Side-chain requirements of a minibinder against a putative tick ribonuclease P subunit

The target was the putative ribonuclease P 14 subunit of hard ticks (Ixodidae), or possibly one domain of it.

Target sequence: MANPKNNFHIVCRPQYVYMDASLNFEEPQEDIDASIFKFVIVQALKKLFGEVGASVTVDVLRFRESDLRAYLRVRSSNLVRLWSSLTLASSYNGKPCFFRIYKVKLLLQPF

Starting minibinder sequence: KMSPEELEKRRRKRFGKMIKILEKMQEGQEKIFALAKEKGLSVSEIAKEKAELPEKHFGELLELELEEALDKAAQ

This is the structural model for those sequences.
């Protein structure tokens, strides 16, 4: 690496990215655990990107059942797929829903 | 063809472009949430508004993802 400081606004691409996100339904949903929460995310990815989306590894961390909120860990190469899929998701099993993204943590990006 | 340094610089520049596009889409979402709070929109109405965010931004993201994939295949 001859000159690592030539990148102006993004110095390097981190290995992992963390997203703070919640899943929102009109009516309280019973018994959504971390596995079902992840399944909703995978279905959103698959709807937008097909089998490429279904193959994205998403780690669901610190899942909170009361408000269906978690930290999501994804490789930086899949951040765009995950972020756009959560942004555009509008339903699950015929029930209207949406994700709200509160924070995206890029470890080497200034806060 | 390209040196590893040139490929890495190209990757970082492309990642920066993708992040800027996603930030614009996030700004659009925050406007939808603000409107939802003001007018008492339902989850269904919020989901519909979010799904109608500009297709142009998504098209730009897909083009950049394709570029990344082609660069990887050329290595």
């Amino acid at each position: 690496m001859a000159n690592p400081k030539n990148n102006f606004h993004i110095v390097c691409r981190p290995q992992y990215v963390y997203m703070d996100a919640s899943l929102n339904f009109e009516e309280p949903q019973e018994d959504i655990d971390a596995s079902i929460f992840k399944f909703v995310i995978v279905q959103a990815l698959k709807k937008l990107f097909g089998e490429v989306g279904a193959s994205v590894t998403v780690d669901v961390l610190r899942f909170r059942e009361s408000d269906l909120r978690a930290y999501l860990r994804v490789r930086s190469s899949n951040l765009v797929r995950l972020w756009s899929s959560l942004t555009l998701a509008s339903s699950y099993n015929g029930k209207p829903c949406f994700f709200r993204i509160y924070k995206v943590k890029l470890l080497l990006q200034p806060f | 063809k390209m040196s590893p340094e040139e490929l890495e610089k190209r990757r970082r520049k492309r990642f920066g472009k993708m992040i800027k596009i996603l930030e614009k889409m996030q700004e659009g979402q925050e406007k939808i949430f603000a409107l939802a709070k003001e007018k008492g929109l339902s989850v269904s109405e919020i989901a519909k508004e979010k799904a109608e965010l500009p297709e142009k931004h998504f098209g730009e993201l897909l083009e950049l993802e394709l570029e990344e994939a082609l660069d990887k295949a050329a290595q």

The site on the target combined a helical surface, including Leu48, Phe49 and residues from Leu79 to Leu88, with a strand running from Phe98 to Ile101 and loops bearing Phe25, Glu26 and Pro96. The 75-residue binder lay against it with two helices. All structures and binding effects described here were computed, and none of the binders was made or assayed. Each mutant was derived from the best design so far, termed the baseline, and compared with it.

(1) V43D appeared strongly detrimental to predicted binding and was discarded. Val43, in the binder's second helix, had nestled among target Phe25, Glu26, Pro96, Cys97 and Phe98, forming a backbone hydrogen bond to Glu26. Aspartate retained only the packing against Glu26 and Phe98, and binder Ser44 lost contact with target Pro96. A carboxylate was probably ill suited to a largely nonpolar pocket bordered by another acid.

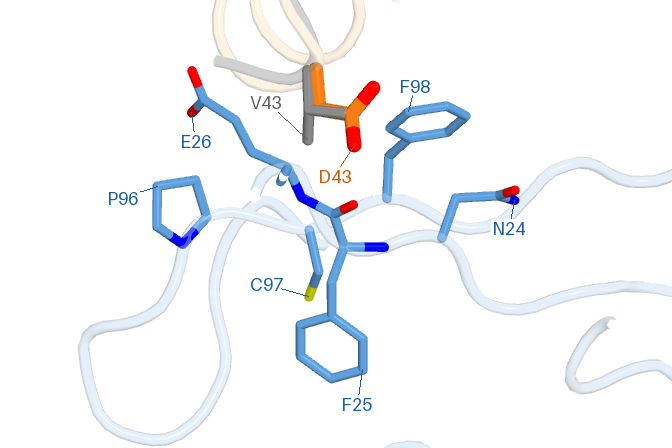
V43D beside target Phe25, Glu26, Pro96, Cys97 and Phe98, with the old side chain in gray, the new one in orange and target residues in blue. Throughout, dashed lines are the polar contacts of just the one model drawn; only those that persist from model to model count as bonds in the text.

(2) Against the baseline, M18Q/P54G likely won on predicted binding. In the first helix, glutamine lay against target Val80 as methionine had. In the second, glycine grazed target Thr87 and Leu88, whereas proline had made no persistent contact, and binder Met25 also came to rest on Thr87. Removing a proline may have let the helix settle more favorably, although neither substitution was examined alone. Both were carried forward.

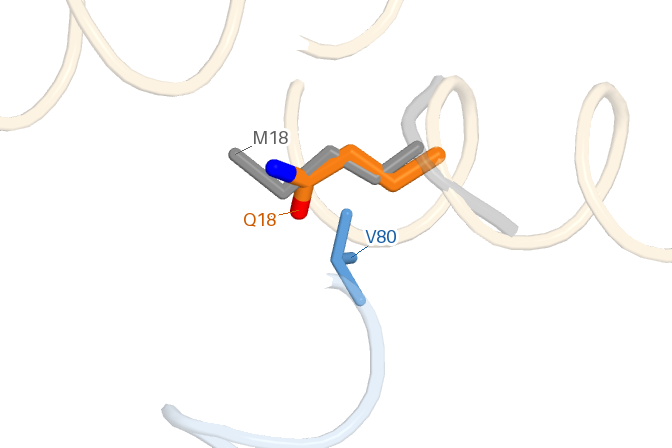
M18Q beside target Val80.

(3) Computed scoring placed M25H/L61F about level with the baseline, which was retained. Binder position 25, in the first helix, exchanged target Thr87 for Trp83, while position 61, in the second, kept Val80 and added Trp83. Further contacts formed elsewhere, but binder Phe58 lost target Leu48. Surrounding the tryptophan with more rings thus brought no evident net gain.

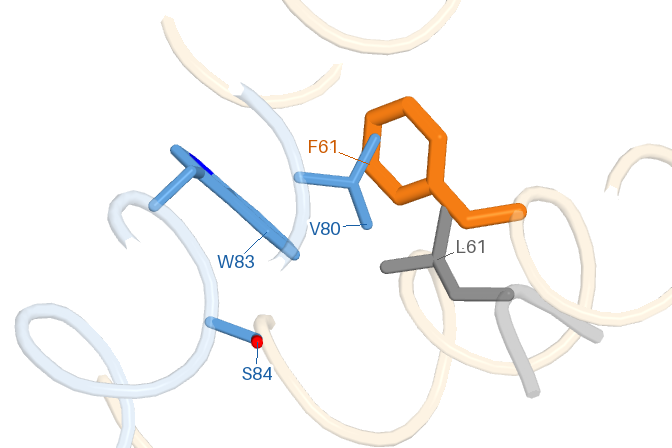
L61F beside target Val80, Trp83 and Ser84.

(4) With E23M adopted, the target was predicted to be held more tightly. Glutamate at this first-helix position had lacked a stable partner, whereas methionine lightly touched target Trp83, and binder Gln29 gained a hydrogen bond to target Thr87. A flexible, nonpolar side chain plausibly suited the edge of the indole better than a charge did. This mutant became the baseline.

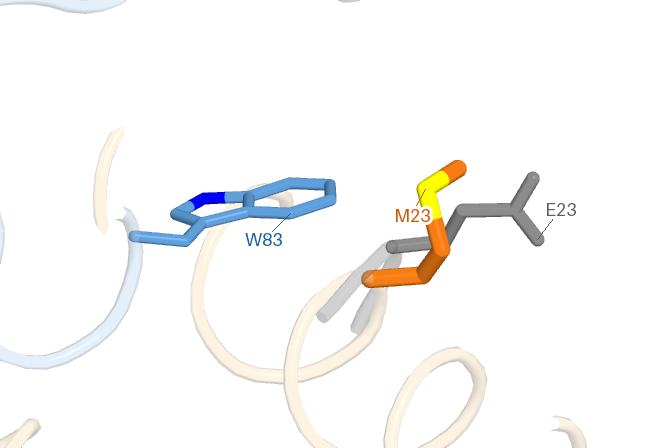
E23M beside target Trp83.

(5) F33M appeared inconsequential for predicted binding and was not kept. Like phenylalanine, methionine reached from the first helix to target Phe98 and Arg100, suggesting that another large hydrophobic residue could fill the space. Binder Gln26 and Gln29 packed more extensively against the target, although Gln29 gave up its hydrogen bond to Thr87.

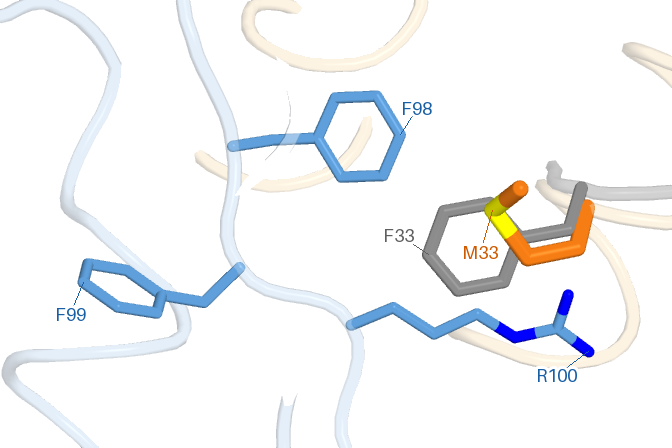
F33M beside target Phe98, Phe99 and Arg100.

(6) R12D/L62D likely lost to the baseline on predicted binding and was set aside. In the first helix, position 12 shifted its marginal contact from target Val11 to Cys12 and Arg13. In the second, position 62 no longer brushed target Phe49. Binder Phe58 also lost target Leu88, while Phe15 gained Ser76. A charge near the hydrophobic Phe49 patch may have been costly, but this pair could not establish which substitution was responsible.

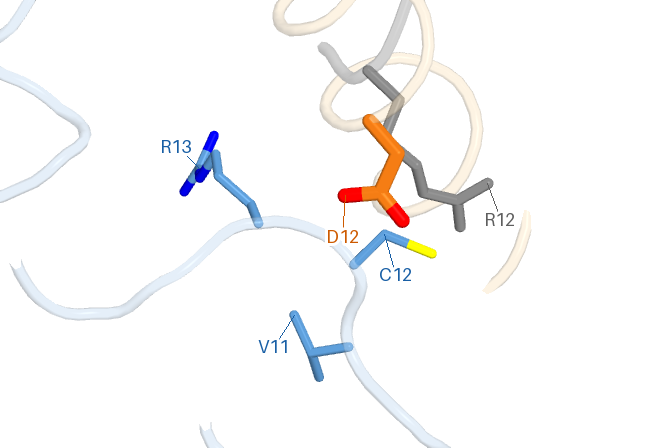
R12D beside target Val11, Cys12 and Arg13.

(7) Modelling against the target ranked Q26E below the baseline, so glutamine stayed. Gln26, in the binder's first helix, had formed a hydrogen bond to the backbone of target Ile101, whereas glutamate only skimmed Ile101 and Trp83. Binder Gln29 switched its own bond from Thr87 to that backbone, and binder Phe58 lost target Leu88. The two side chains are similar in size, so the loss of the amide donor or the added charge was the probable cause.

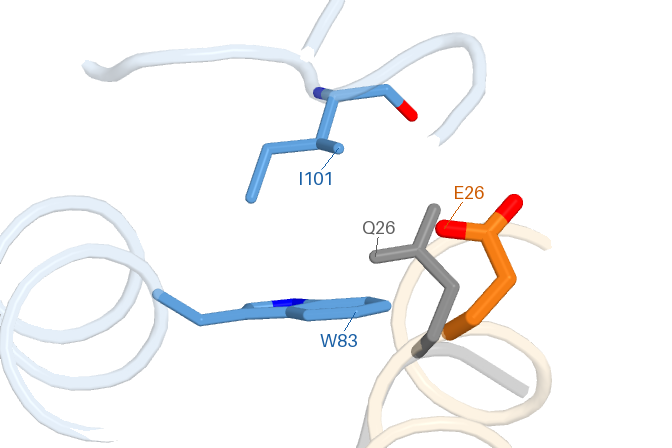
Q26E beside target Trp83 and Ile101.

(8) With E30D/E55D in place, the target was expected to be held more weakly, and the pair was rejected. Glu30, in the binder's first helix, had formed a salt bridge with target Arg100, which aspartate did not maintain. Position 55, in the second helix, remained in faint contact with target Leu88. Both substitutions preserved charge, so the shorter reach at position 30 was the likelier explanation, though it was not isolated.

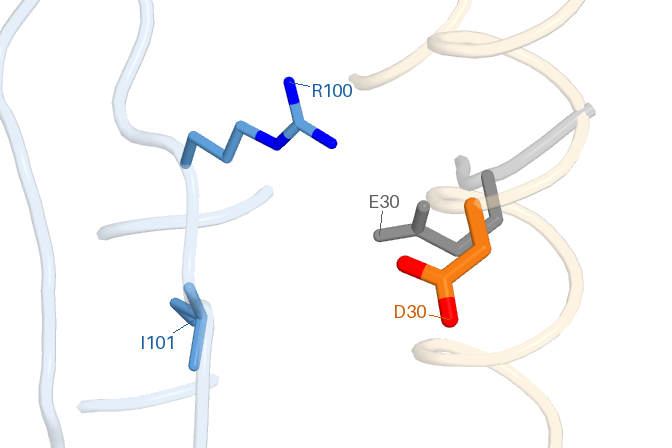
E30D beside target Arg100 and Ile101.

(9) S44A/E65L appeared beneficial to predicted binding. Both positions lay in the second helix, where alanine preserved the packing of serine against target Pro96. Leucine gave up the salt bridge between glutamate and target Arg81 and instead lay against Phe49 and Val80. Elsewhere, binder Arg11 no longer sat near the like charge of target Arg13, and binder Gln29 lost its bond to Thr87. Nonpolar burial may have outweighed the ion pair, although the substitutions were not separated. Both entered the baseline.

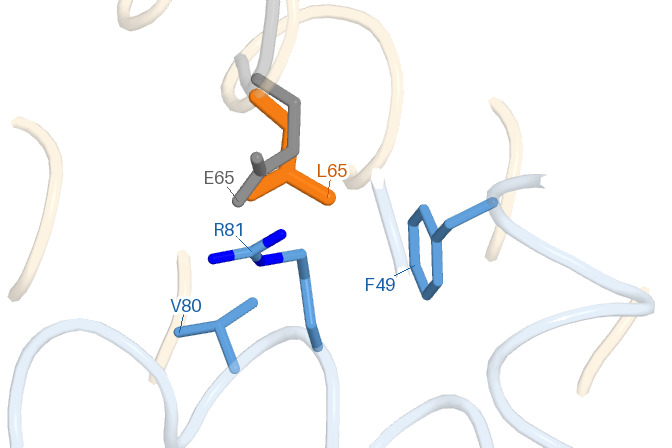
E65L beside target Phe49, Val80 and Arg81.

(10) Against the new baseline, R12D alone likely tied on predicted binding and was not adopted. Binder Arg12 had rested on target Phe111, while aspartate found no lasting partner. This contact therefore seemed dispensable on its own, which pointed tentatively to L62D as the liability in mutant 6.

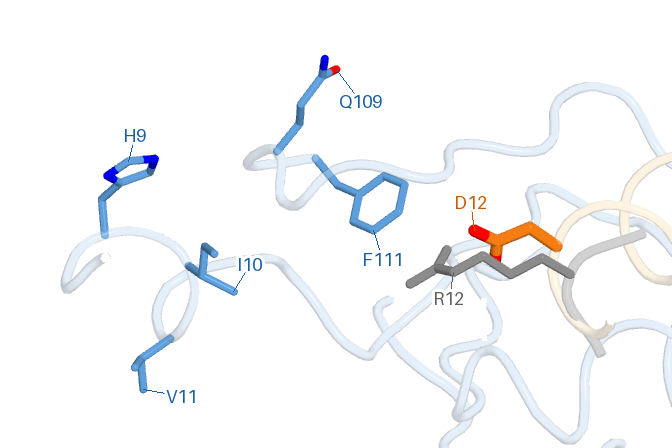
R12D beside target Val11, Gln109 and Phe111.

(11) Computed scoring placed R12D/F33M below the baseline, which stood. Methionine again covered target Phe98 and Arg100, while position 12 left target Phe111 for a glancing contact with Arg13. Among other shifts, binder Arg11 approached the similarly charged Arg13, and binder Lys50 lost its hydrogen bond to the backbone of target Thr87. These secondary changes may explain why two substitutions that had each been tolerated were unfavorable together.

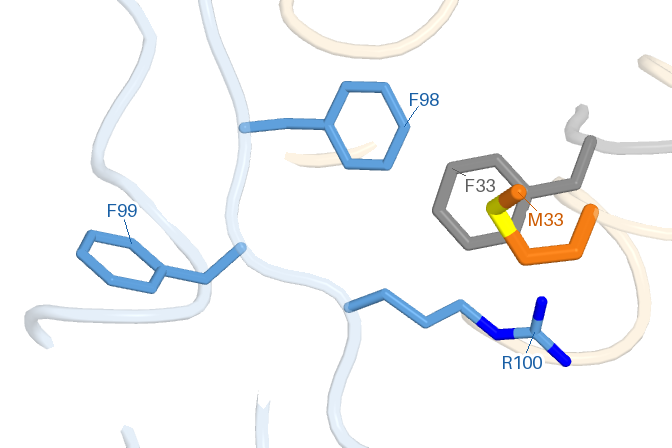
F33M with target Phe98, Phe99 and Arg100.

(12) Had V43P been adopted, the target would have been held more weakly according to the prediction, so valine was kept. Proline still met target Phe25, Glu26 and Phe98, but lost Pro96, Cys97 and the backbone hydrogen bond to Glu26, consistent with its lack of an amide hydrogen. Together with V43D, this suggested that the pocket required a suitable shape and backbone interaction as well as nonpolar character.

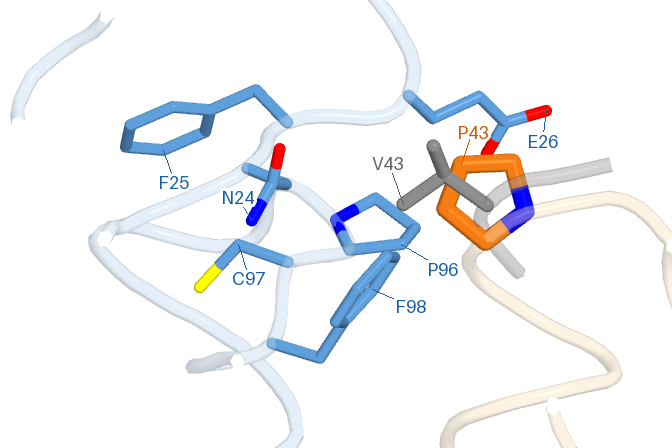
V43P beside target Phe25, Glu26, Pro96, Cys97 and Phe98.

(13) F33N appeared detrimental to modelled binding and was dropped. Asparagine kept contact with target Arg100 but not with Phe98. Binder Lys50 also lost its hydrogen bonds to the backbone of target Thr87 and Phe99, although binder Gln29 regained a bond to Thr87. Since methionine alone had been tolerated, position 33 seemed to need hydrophobic bulk more than aromaticity itself.

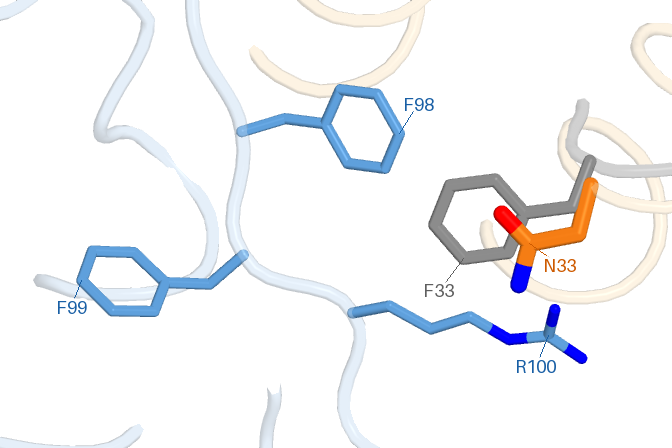
F33N beside target Phe98, Phe99 and Arg100.

(14) Against the baseline, L22N likely lost by a wide margin on predicted binding and was discarded. Leu22, in the binder's first helix, had been seated against target Val80, Trp83 and Ser84. The mutant could not be placed reliably on the target, so its contacts could not be interpreted. A polar amide presumably disrupted a central hydrophobic anchor.

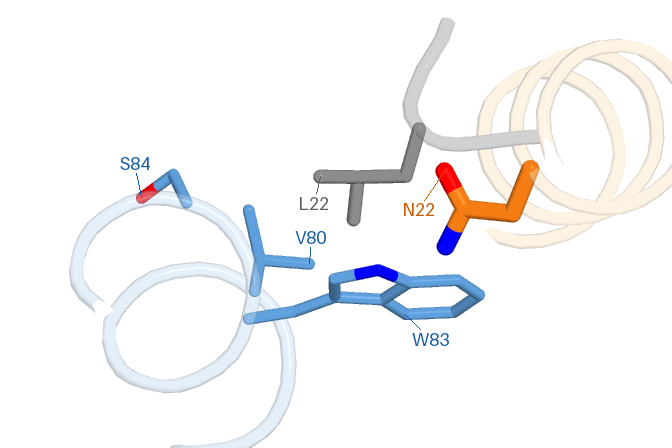
L22N, superimposed on the pose of the earlier design, beside target Val80, Trp83 and Ser84.

(15) The calculations put R12D/R14V below the baseline, and neither first-helix substitution was kept. Position 12 traded its packing against target Phe111 for a salt bridge with Arg13, which binder Phe15 also contacted. Position 14 made no persistent contact as either arginine or valine. The contacts did not explain the decline, although the low helix propensity of valine may have contributed.

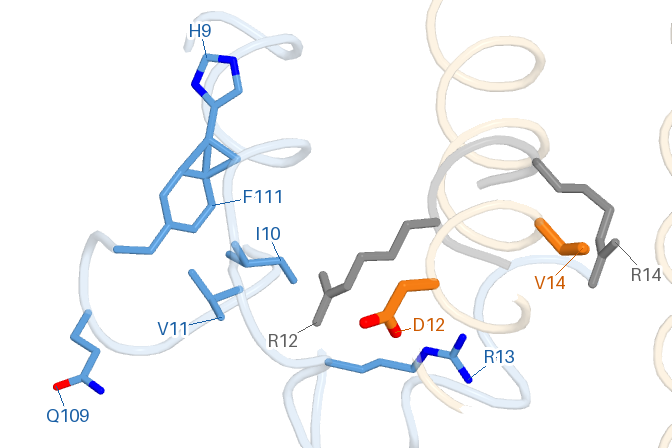
R12D/R14V beside target Val11, Arg13 and Phe111.

(16) With I32V/H57Y introduced, a weaker hold on the target was predicted, and the baseline was unchanged. Neither position 32 in the first helix nor position 57 in the second engaged the target consistently, before or after. Binder Leu22 lost target Ser84, while binder Phe15, Gln26 and Gln29 gained packing. These mixed shifts offered no clear explanation, and an effect on the binder's own fold remained possible.

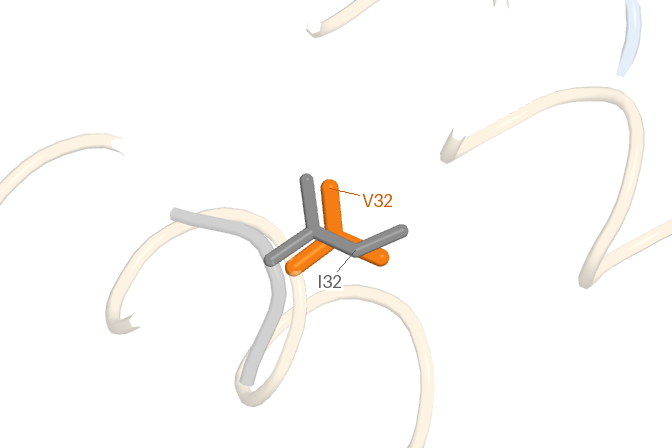
I32V, with no target residue near enough to be drawn.

(17) E55K appeared to make little difference to predicted binding and was not taken forward. Glutamate and lysine alike only brushed target Leu88 from the second helix. Tolerance of a full charge reversal suggested that this peripheral position had no important electrostatic partner.

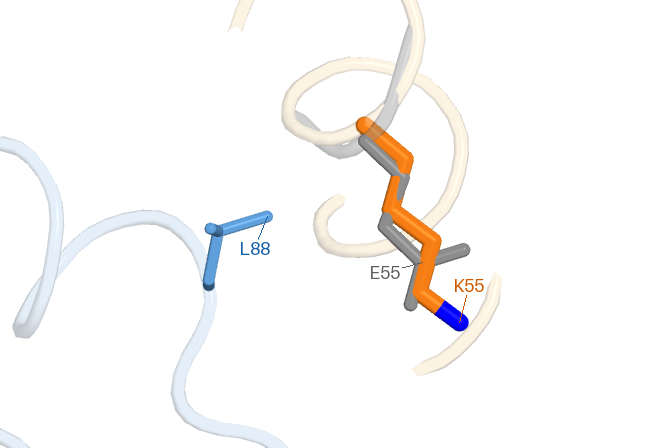
E55K beside target Leu88.

(18) Q29I likely tied with the baseline on predicted binding, so glutamine remained. From the first helix, it had made only slight contact with target Thr87 and Phe99, whereas isoleucine packed against Thr87. Binder Gln26 gained target Trp83, and binder Ala51 and Glu55 settled onto Leu88, but Leu22 lost Ser84. The added packing apparently conferred no net advantage.

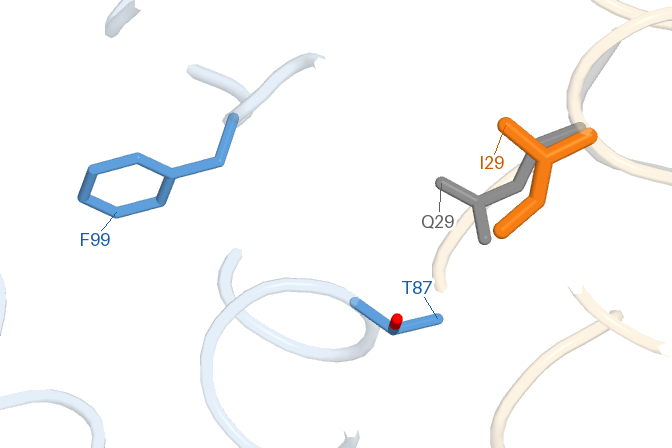
Q29I beside target Thr87 and Phe99.

The best design overall was mutant 9, which carried M18Q/E23M/S44A/P54G/E65L. Its predicted binding was far better than that of the starting design, and its interface was modelled with confidence.

Final sequence: KMSPEELEKRRRKRFGKQIKILMKMQEGQEKIFALAKEKGLSVAEIAKEKAELGEKHFGELLELLLEEALDKAAQ

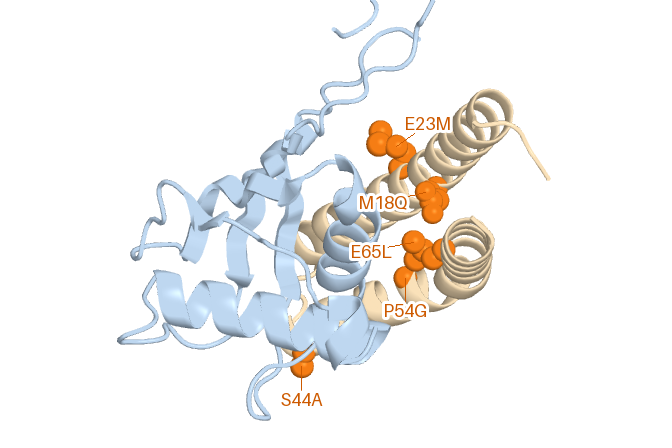
The final complex, with the target in pale blue, the binder in pale orange and side chains that differ from the start as orange spheres.

Taken together, the predictions favored hydrophobic anchors on both parts of the site. These were binder Leu22 against target Val80 and Trp83, binder Val43 in the pocket formed by target Phe25, Glu26 and Pro96 to Phe98, and a large nonpolar residue, preferably phenylalanine, at position 33 over target Phe98 and Arg100. Methionine was preferred to glutamate at position 23, beside target Trp83. Binder Phe58, Leu61 and Leu65 covered the target surface around Phe49 and Val80, although Leu65 was favored only in combination with Ala44, as Gly54 was with Gln18.

The favored polar contacts appeared to depend on precise chemistry and reach: an amide at binder position 26 for the backbone of target Ile101, and probably a full-length glutamate at position 30 for target Arg100. Binder Lys50, never itself varied, bonded to the backbone of target Thr87 and Phe99. Positions 12, 29 and 55 each tolerated the single substitution examined. The predictions argued against small polar or charged residues at the hydrophobic anchors, against proline at position 43, and against assuming that individually tolerated substitutions would remain harmless when combined.